A minibinder for a tail fiber assembly protein

The starting design is an 89-residue minibinder that sits across three areas of its target, a tail fiber assembly protein from Enterobacterales. Its third helix rests on a patch of leucine and tyrosine side chains. Its first helix and the following loop meet the target's strands, while two other loops reach a glutamine-rich helix.

Target sequence: MSNFKFSPKTNSFYPESLLEYYEEAGTLPDDLVDVSDEAYSIFSGQPPEGKVRGSKKGKPAWVNIPPLTKEQLQQQAEIQKQSDMDKTNNIIAPLERAVRLGLATKEEQSALTEWETYSVLLSRIDTSEAPNIDWPNPPSL

Starting binder: MIKYEVKLFLDGKVYKFELSESEAELEKQNGETPDELNNILAKKNGLRVSPRLAIKVKAKISEALRKNYYYFEIEVDKDFKVRYRPVKR

Here is the predicted structure of the unmutated complex.
């Protein structure tokens, strides 16, 4: 006999023996339904690639991973921009020191110009336009 | 590559773990057992917690992930209360 309930609202399974703890946590949904041992075994496991657990007609089912919202895409773009800025600054710092100290090769002087140009273009990216962002290409290397 | 970072403050210690995009998606939807959270905590930090605490912590992790926070902290106080706080990076 299955000791699990399913909620179509949350697309999650809830062990019957632990329902009081979910209630205490404030996360016990009000639409719990019975689920067979077979359905629990199938849909509590690892999803197929590109899928996530959802519900169809009040029962668990595999569905496509939902598309990201505009807000989520903007947040991802901002994280990506900051990550690329940090990496770029770490590359620029030793090149700038080498040039300033007169120790830079001609290749290092050229690389500094390329990376600083990329840094400027990157800083001008408007992440509010995600996902329609034209990311600059970093220099080769 | 974008990843989620979670810090768990428990008993005066800090436990850090990271979630991939696919792991975060599963954490948003898994509400059924505390074993999955404990497997992550044990594997990454050598930590196991009671089912009652695991449910509370998972509830707050899921809530933060549904609000699209990529960096956040979970605090468990001495009264067994669990809160999360997003982290500015």
């Amino acid at each position: 006999m299955s000791n699990f309930k399913f909620s179509p609202k949350t697309n999650s399974f809830y062990p019957e023996s632990l329902l009081e703890y979910y209630e205490e946590a404030g996360t016990l949904p009000d639409d719990l339904v019975d689920v067979s041992d077979e359905a629990y075994s199938i849909f509590s496991g690892q999803p197929p690639e590109g899928k996530v657990r959802g519900s169809k007609k009040g029962k668990p089912a595999w569905v496509n991973i939902p598309p990201l919202t505009k807000e989520q895409l903007q947040q991802q773009a901002e994280i990506q921009k900051q990550s690329d800025m940090d990496k770029t600054n770490n590359i620029i710092a030793p090149l700038e020191r080498a040039v300033r100290l007169g120790l830079a090769t001609k290749e290092e002087q050229s690389a500094l110009t390329e990376w600083e140009t990329y840094s400027v273009l990157l800083s001008r990216i408007d992440t509010s336009e995600a996902p329609n962002i034209d990311w600059p290409n970093p220099p080769s290397l | 590559m974008i990843k989620y970072e979670v810090k768990l403050f428990l008993d005066g210690k800090v436990y850090k773990f990271e979630l991939s995009e696919s792991e975060a998606e599963l954490e948003k939807q898994n509400g059924e057992t505390p074993d999955e959270l404990n497997n992550i905590l044990a594997k990454k930090n050598g930590l196991r917690v009671s089912p009652r605490l695991a449910i509370k912590v998972k509830a707050k992790i899921s809530e933060a992930l549904r609000k699209n926070y990529y960096y956040f902290e979970i605090e468990v106080d001495k009264d067994f209360k669990v809160r999360y706080r997003p982290v500015k990076r």

Every structure and outcome here is computed, with nothing measured in a lab. Each step edits the parent sequence, meaning the best binder so far, and is compared with it. Edits carry forward only when they produce a new parent.

The first step changes glutamate 32 to leucine, isoleucine 55 to phenylalanine and lysine 67 to serine. Glu32 forms a salt bridge with target Arg53, Ile55 nestles against target Leu18, Tyr21 and Tyr22, and Lys67 has no regular partner. In two words, the prediction is much worse. The binder can no longer be placed reliably. A phenyl ring may crowd the patch, but the three edits cannot be separated.

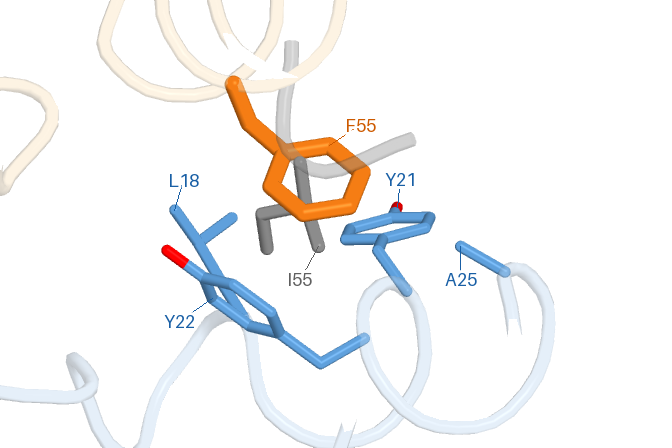
Isoleucine 55 to phenylalanine near target Leu18, Tyr21 and Tyr22, with the old side chain gray, the new one orange and the target's residues blue. Throughout, dashed lines are the polar contacts of just the one model drawn; a bond that most other predictions lack is treated as absent in the text.

Next come glycine 31 to aspartate, threonine 33 to aspartate and lysine 56 to threonine. Gly31 skims the target around Ser12, Thr33 rests on target Phe4, and Lys56 pairs with target Glu24. Following these edits, the binder is predicted to bind far more weakly, and its position becomes uncertain. Adding two negative charges near aromatic rings while removing a salt bridge could explain this.

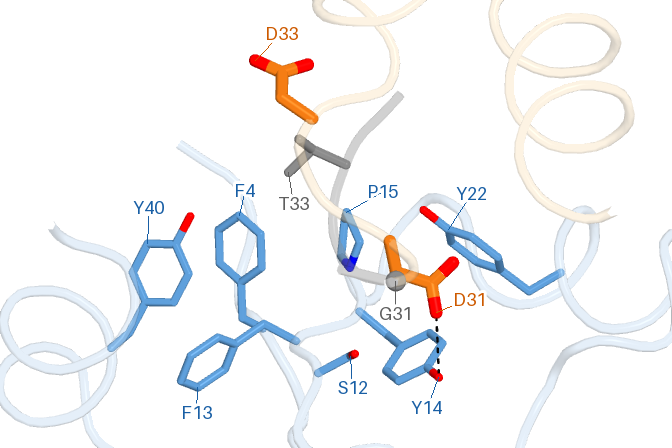
Glycine 31 to aspartate and threonine 33 to aspartate, near target Phe4, Ser12 and Phe13.

Changing asparagine 30 to glycine removes a loop side chain that only grazes target Ser12 and Arg53. Think of it as neutral for predicted binding. Gly30 still brushes Ser12, suggesting that the asparagine contributes little.

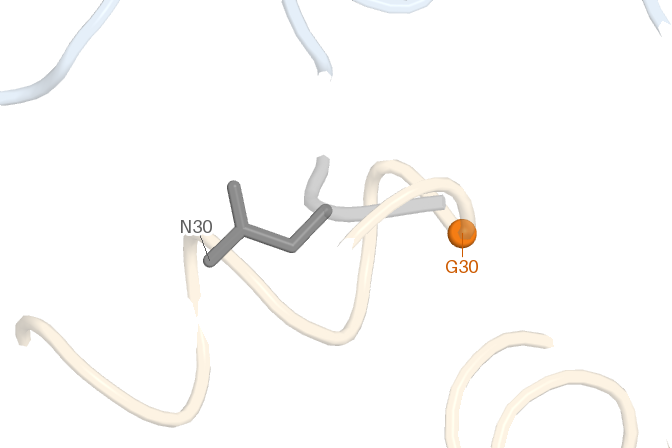
Asparagine 30 to glycine, with the old binder laid onto the new pose and no target residue close enough to draw.

Another step combines threonine 33 to serine, glutamate 36 to alanine and isoleucine 55 to valine. Thr33 touches target Phe4, Glu36 just reaches target Ser44, and Ile55 covers the leucine and tyrosine patch. The variant is predicted to underperform the parent sequence. Ser33 lies against target Pro15 instead, and Val55 keeps both tyrosines but loses target Leu18. Binder Pro51 picks up target Tyr21, yet the shorter side chains probably fill the interface less well.

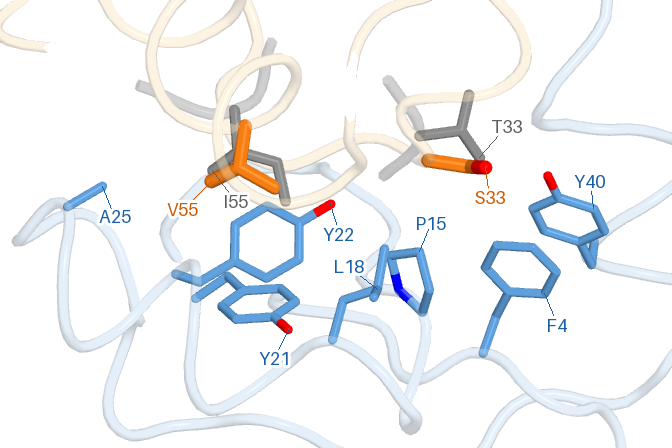
Isoleucine 55 to valine and threonine 33 to serine, near target Phe4, Pro15, Leu18, Tyr21 and Tyr22.

Tyrosine 70 to serine edits a loop residue that hydrogen bonds to target Gln76 and leans on target Ile79. With serine in place, the binder is expected to bind less well, and no dependable pose emerges. Serine is probably too small and polar to cover this part of the target helix.

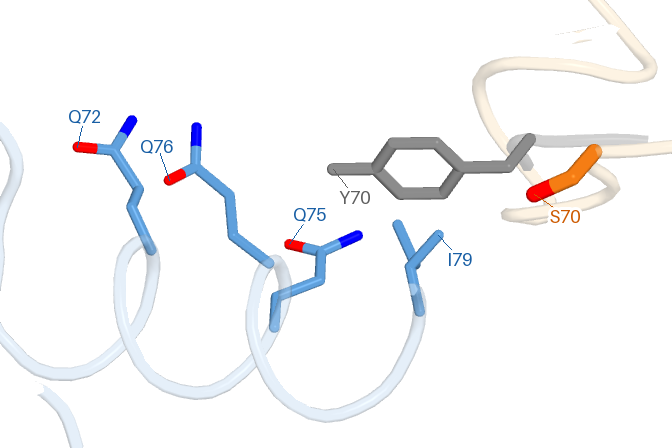
Tyrosine 70 to serine beside target Gln72, Gln75, Gln76 and Ile79.

Isoleucine 2 to lysine, glutamate 25 to asparagine and threonine 33 to aspartate arrive together. Ile2 lies on target Gln76, Glu25 brushes target Val52, Ile65 and Pro66, and Thr33 meets target Phe4. In a word, the prediction is worse, with the binding geometry unresolved. Aspartate 33 now appears in two setbacks, which casts suspicion on a charge beside the target's Phe4 without isolating it.

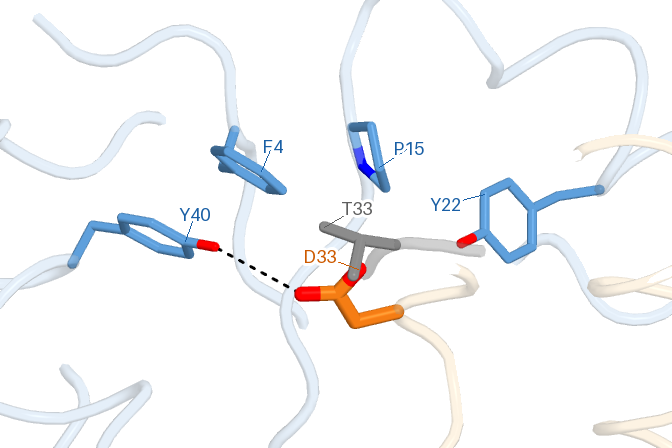
Threonine 33 to aspartate among target Phe4, Pro15, Tyr22 and Tyr40.

Tyrosine 70 to methionine revisits the residue facing target Gln76 and Ile79. After this edit, modelled binding is about as strong as before. Met70 lies against target Gln72 and makes a backbone hydrogen bond with target Gln75, while several other contacts shift. Set beside serine, this suggests that nonpolar surface matters more here than the hydroxyl.

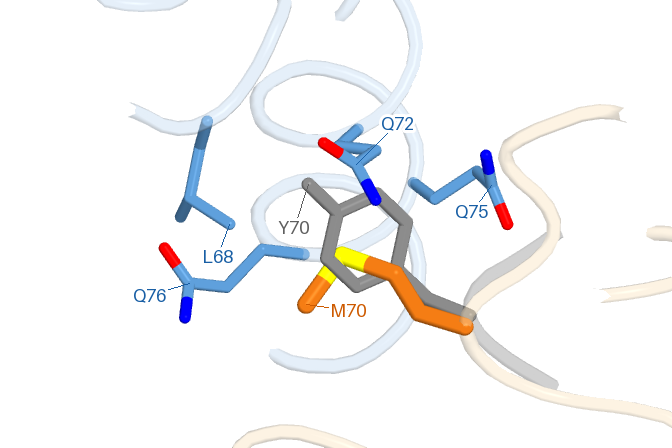
Tyrosine 70 to methionine near target Gln72, Gln75 and Gln76, with the old binder laid onto the new pose.

The next set is glutamate 25 to glutamine, isoleucine 55 to leucine and tyrosine 71 to isoleucine. Glu25 lightly touches the target around Val52, Tyr71 grazes target Ile79, and Ile55 sits on target Leu18, Tyr21 and Tyr22. Consider this a large downgrade to predicted binding. There is no trustworthy pose to explain it. Leucine's different branching may fit the patch poorly, though either companion edit could contribute.

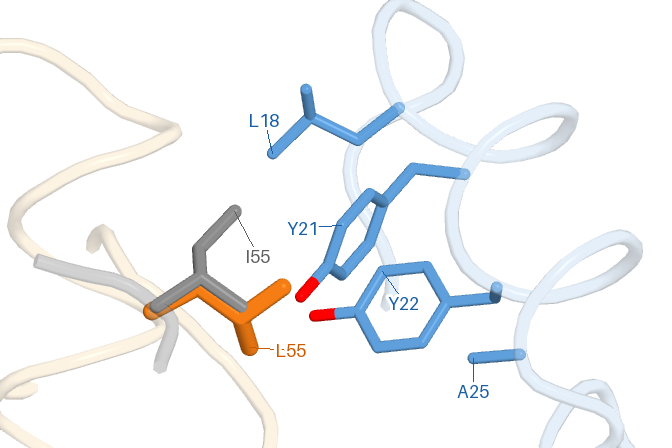
Isoleucine 55 to leucine against target Leu18, Tyr21, Tyr22 and Ala25.

Glutamate 32 to arginine comes with arginine 52 to valine and tyrosine 71 to alanine. Glu32 pairs with target Arg53, binder Arg52 lies on target Tyr21 and pairs with target Glu24, and Tyr71 skims target Ile79. The computed result falls short of the parent sequence, and the placement is unreliable. Removing two salt bridges and putting like charges together is a plausible cause.

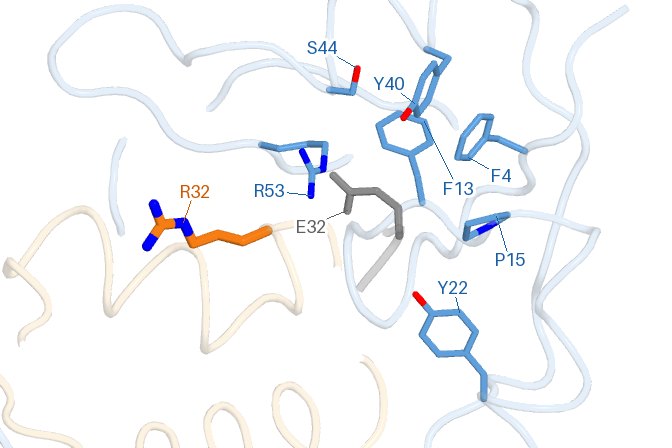
Glutamate 32 to arginine near target Phe13, Tyr22 and Arg53, with the variant laid onto the earlier design's pose.

Asparagine 30 to aspartate puts a charge where the binder faintly touches target Ser12 and Arg53. With it in place, expected binding stays about the same. Asp30 gains a backbone hydrogen bond with Ser12, apparently too little to matter.

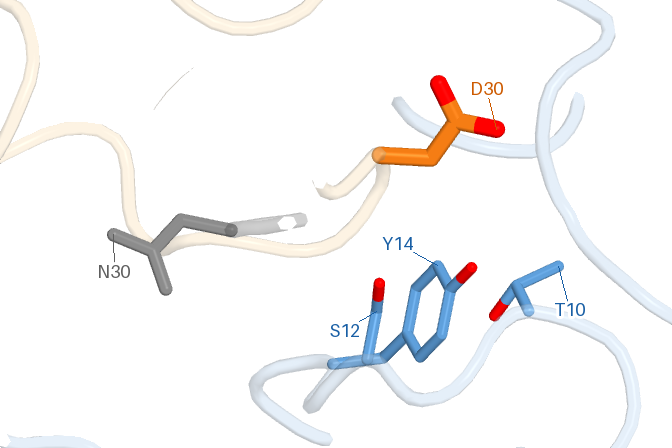
Asparagine 30 to aspartate near target Thr10, Ser12 and Tyr14, with the old binder laid onto the new pose.

Glutamate 32 to tyrosine replaces a residue with a salt bridge to target Arg53 and a backbone hydrogen bond to target Tyr22. My one-word summary of the prediction is neutral. Tyr32 hardly reaches Tyr22, but binder Leu26 settles against Arg53, and binder Glu25 against target Val52 and Pro66. The salt bridge seems replaceable.

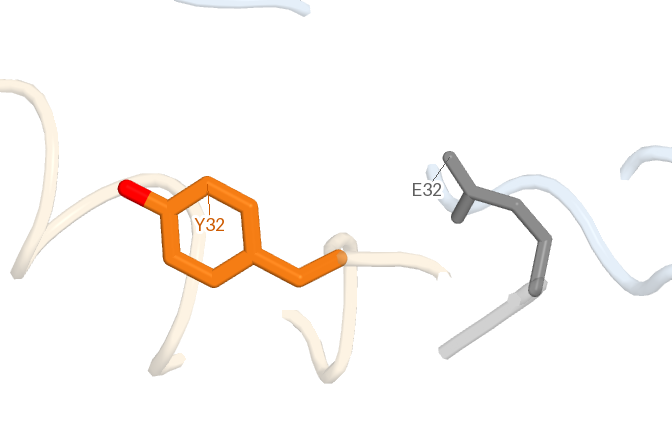
Glutamate 32 to tyrosine, with the old binder laid onto the new pose and no target residue within drawing range.

Glutamate 25 to valine edits the first helix, where the parent only brushes target Val52, Ile65 and Pro66. Following this edit, the binder is predicted to bind more strongly, and it becomes the parent sequence. Val25 presses against Val52. All three target neighbors are nonpolar, so a small hydrocarbon likely suits them better than a carboxylate, which is costly to pull out of water.

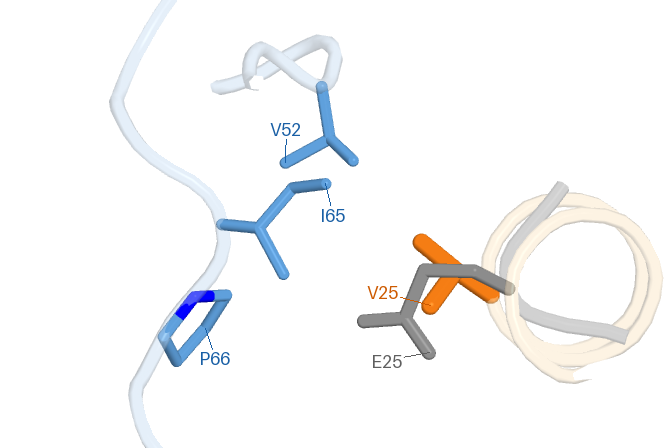
Glutamate 25 to valine beside target Val52, Ile65 and Pro66.

Now glutamate 21 to arginine joins asparagine 30 to glycine and tyrosine 71 to phenylalanine. In this parent, Glu21 grazes target Leu68 and Gln76, Asn30 has a backbone hydrogen bond with target Ser12, and Tyr71 rests on target Ile79. Think of the set as a predicted upgrade, with all three edits carried forward.

Arg21 hydrogen bonds to the backbone of target Pro66 and lies along Leu68. Gly30 makes only light contact, binder Gly31 takes up the bond to Ser12, and Phe71 stays on Ile79. Arginine's reach is an appealing explanation, although this step cannot assign the credit.

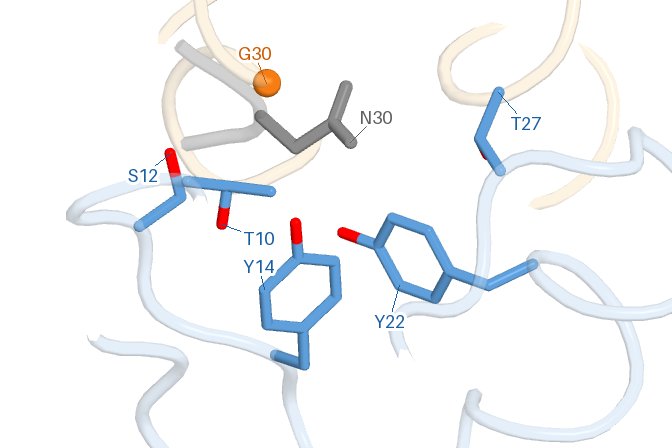
Asparagine 30 to glycine near target Thr10, Ser12 and Tyr14.

Lysine 28 to asparagine shortens a side chain that just reaches target Gln72. The variant roughly matches the parent sequence in predicted binding. Asn28 has no lasting contact, and binder Gln29 loses its hydrogen bond to target Asn11, so both interactions look dispensable.

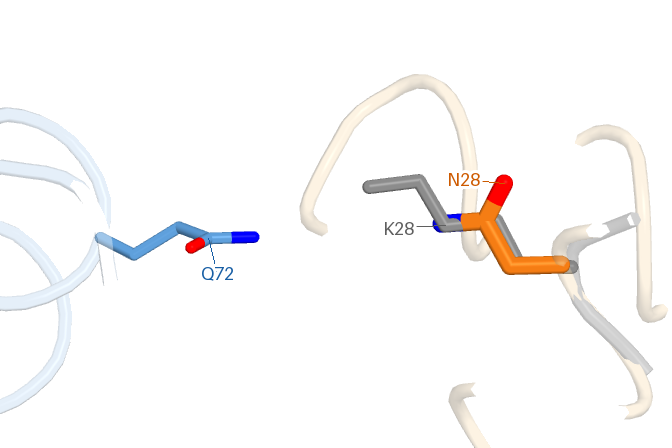
Lysine 28 to asparagine beside target Gln72.

Arginine 21 to glycine removes the side chain that meets target Pro66 and Leu68. With glycine there, the binder is expected to bind worse. Gly21 makes no consistent contact, and losses elsewhere include the hydrogen bond from binder Tyr70 to target Gln76. This supports a role for arginine, though glycine may also loosen the helix.

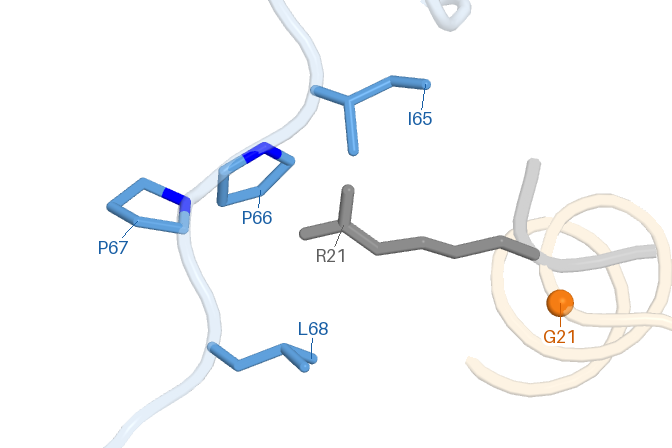
Arginine 21 to glycine near target Ile65, Pro66, Pro67 and Leu68.

Glutamate 75 to tyrosine alters a binder strand position with no regular target partner. In a word, the computed effect is neutral. Tyrosine finds no partner either, presumably because the position lies outside the interface.

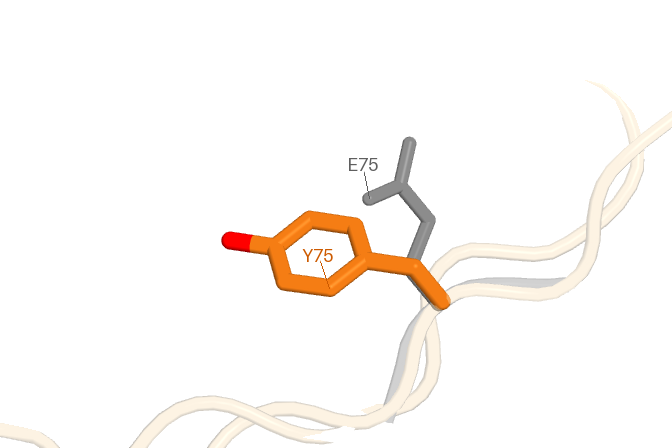
Glutamate 75 to tyrosine, with no target residue near enough to show.

Tyrosine 70 to valine replaces a ring that now touches target Gln75, Gln76 and Ile79 and hydrogen bonds to Gln76. Afterward, predicted binding is about as strong as before. Val70 keeps Gln75 and Ile79, again suggesting that nonpolar contact is enough.

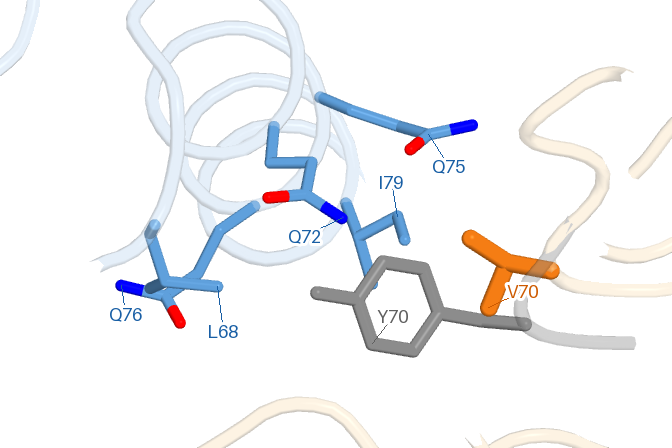
Tyrosine 70 to valine beside target Gln75, Gln76 and Ile79.

Glutamate 32 to tryptophan trades the salt bridge with target Arg53 for a large ring. Count it as an upgrade to modelled binding, and the new parent sequence. Trp32 makes a backbone hydrogen bond with target Ser12, binder Glu36 takes over the bridge to Arg53, and binder Ser22 meets target Ile65, although Val25 leaves target Val52. The gain may come from the binder resettling, since no packing by the ring explains it.

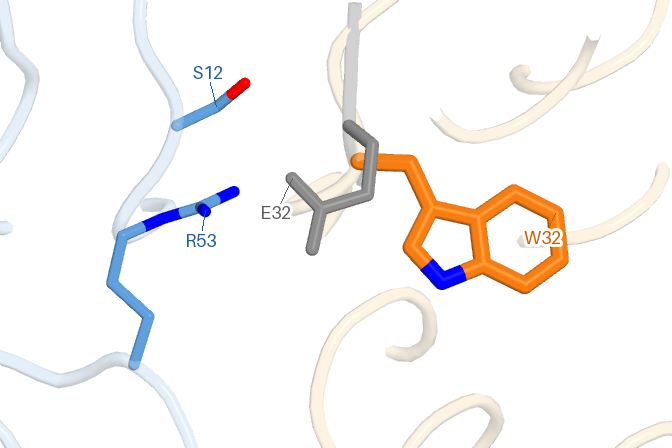
Glutamate 32 to tryptophan near target Ser12 and Arg53.

Arginine 52 to lysine, isoleucine 55 to leucine and tyrosine 70 to arginine come as a set. Arg52 engages target Tyr21 and Glu24, Ile55 covers its patch, and Tyr70 spans target Gln75, Gln76 and Ile79. The variant trails the parent sequence in predicted binding. Lys52 keeps the salt bridge but loses Tyr21, and Leu55 loses target Leu18. Arg70 retains all three neighbors, while binder Ile2 slips off Gln76 and Ile79. Thinner packing is the likely cost, though no single edit can be blamed.

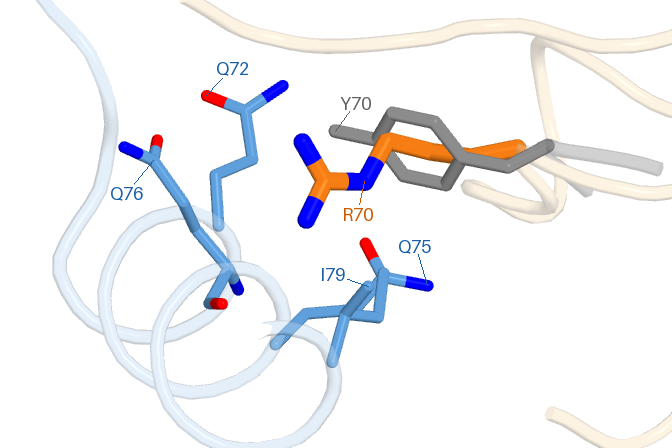
Tyrosine 70 to arginine beside target Gln72, Gln75, Gln76 and Ile79.

The best design overall carries glutamate 21 to arginine, glutamate 25 to valine, asparagine 30 to glycine, glutamate 32 to tryptophan and tyrosine 71 to phenylalanine. It is predicted to bind far better than the start, with a confidently modelled interface.

Best binder: MIKYEVKLFLDGKVYKFELSRSEAVLEKQGGWTPDELNNILAKKNGLRVSPRLAIKVKAKISEALRKNYYFFEIEVDKDFKVRYRPVKR

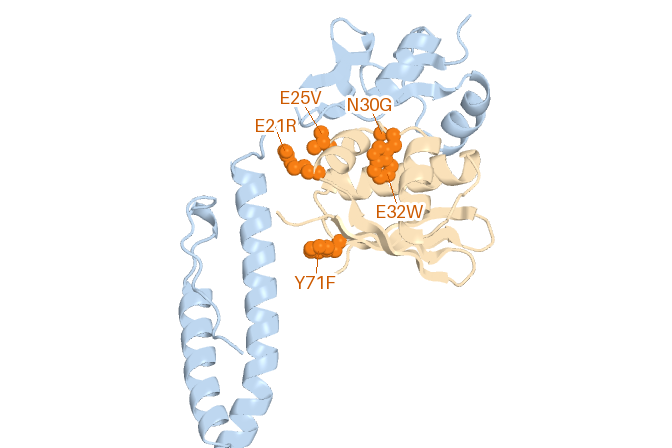
The whole final complex, with the target pale blue, the binder pale orange and side chains that differ from the start as orange spheres.

On the binder's first helix, the predictions favor arginine at 21 to reach the target backbone at Pro66 and Pro67, and a small nonpolar residue at 25. Just beyond, they favor tryptophan at 32, with Glu36 available to pair with target Arg53. Position 70 needs nonpolar surface against the glutamine-rich helix, and tyrosine, methionine and valine all serve.

Less directly, because the evidence comes from combined edits, they favor keeping Ile55 on target Leu18, Tyr21 and Tyr22, with binder Arg52 and Lys56 pairing with target Glu24. They argue against glycine at 21 and serine at 70 and, more tentatively, against aspartate at 33 or even a conservative replacement for Ile55.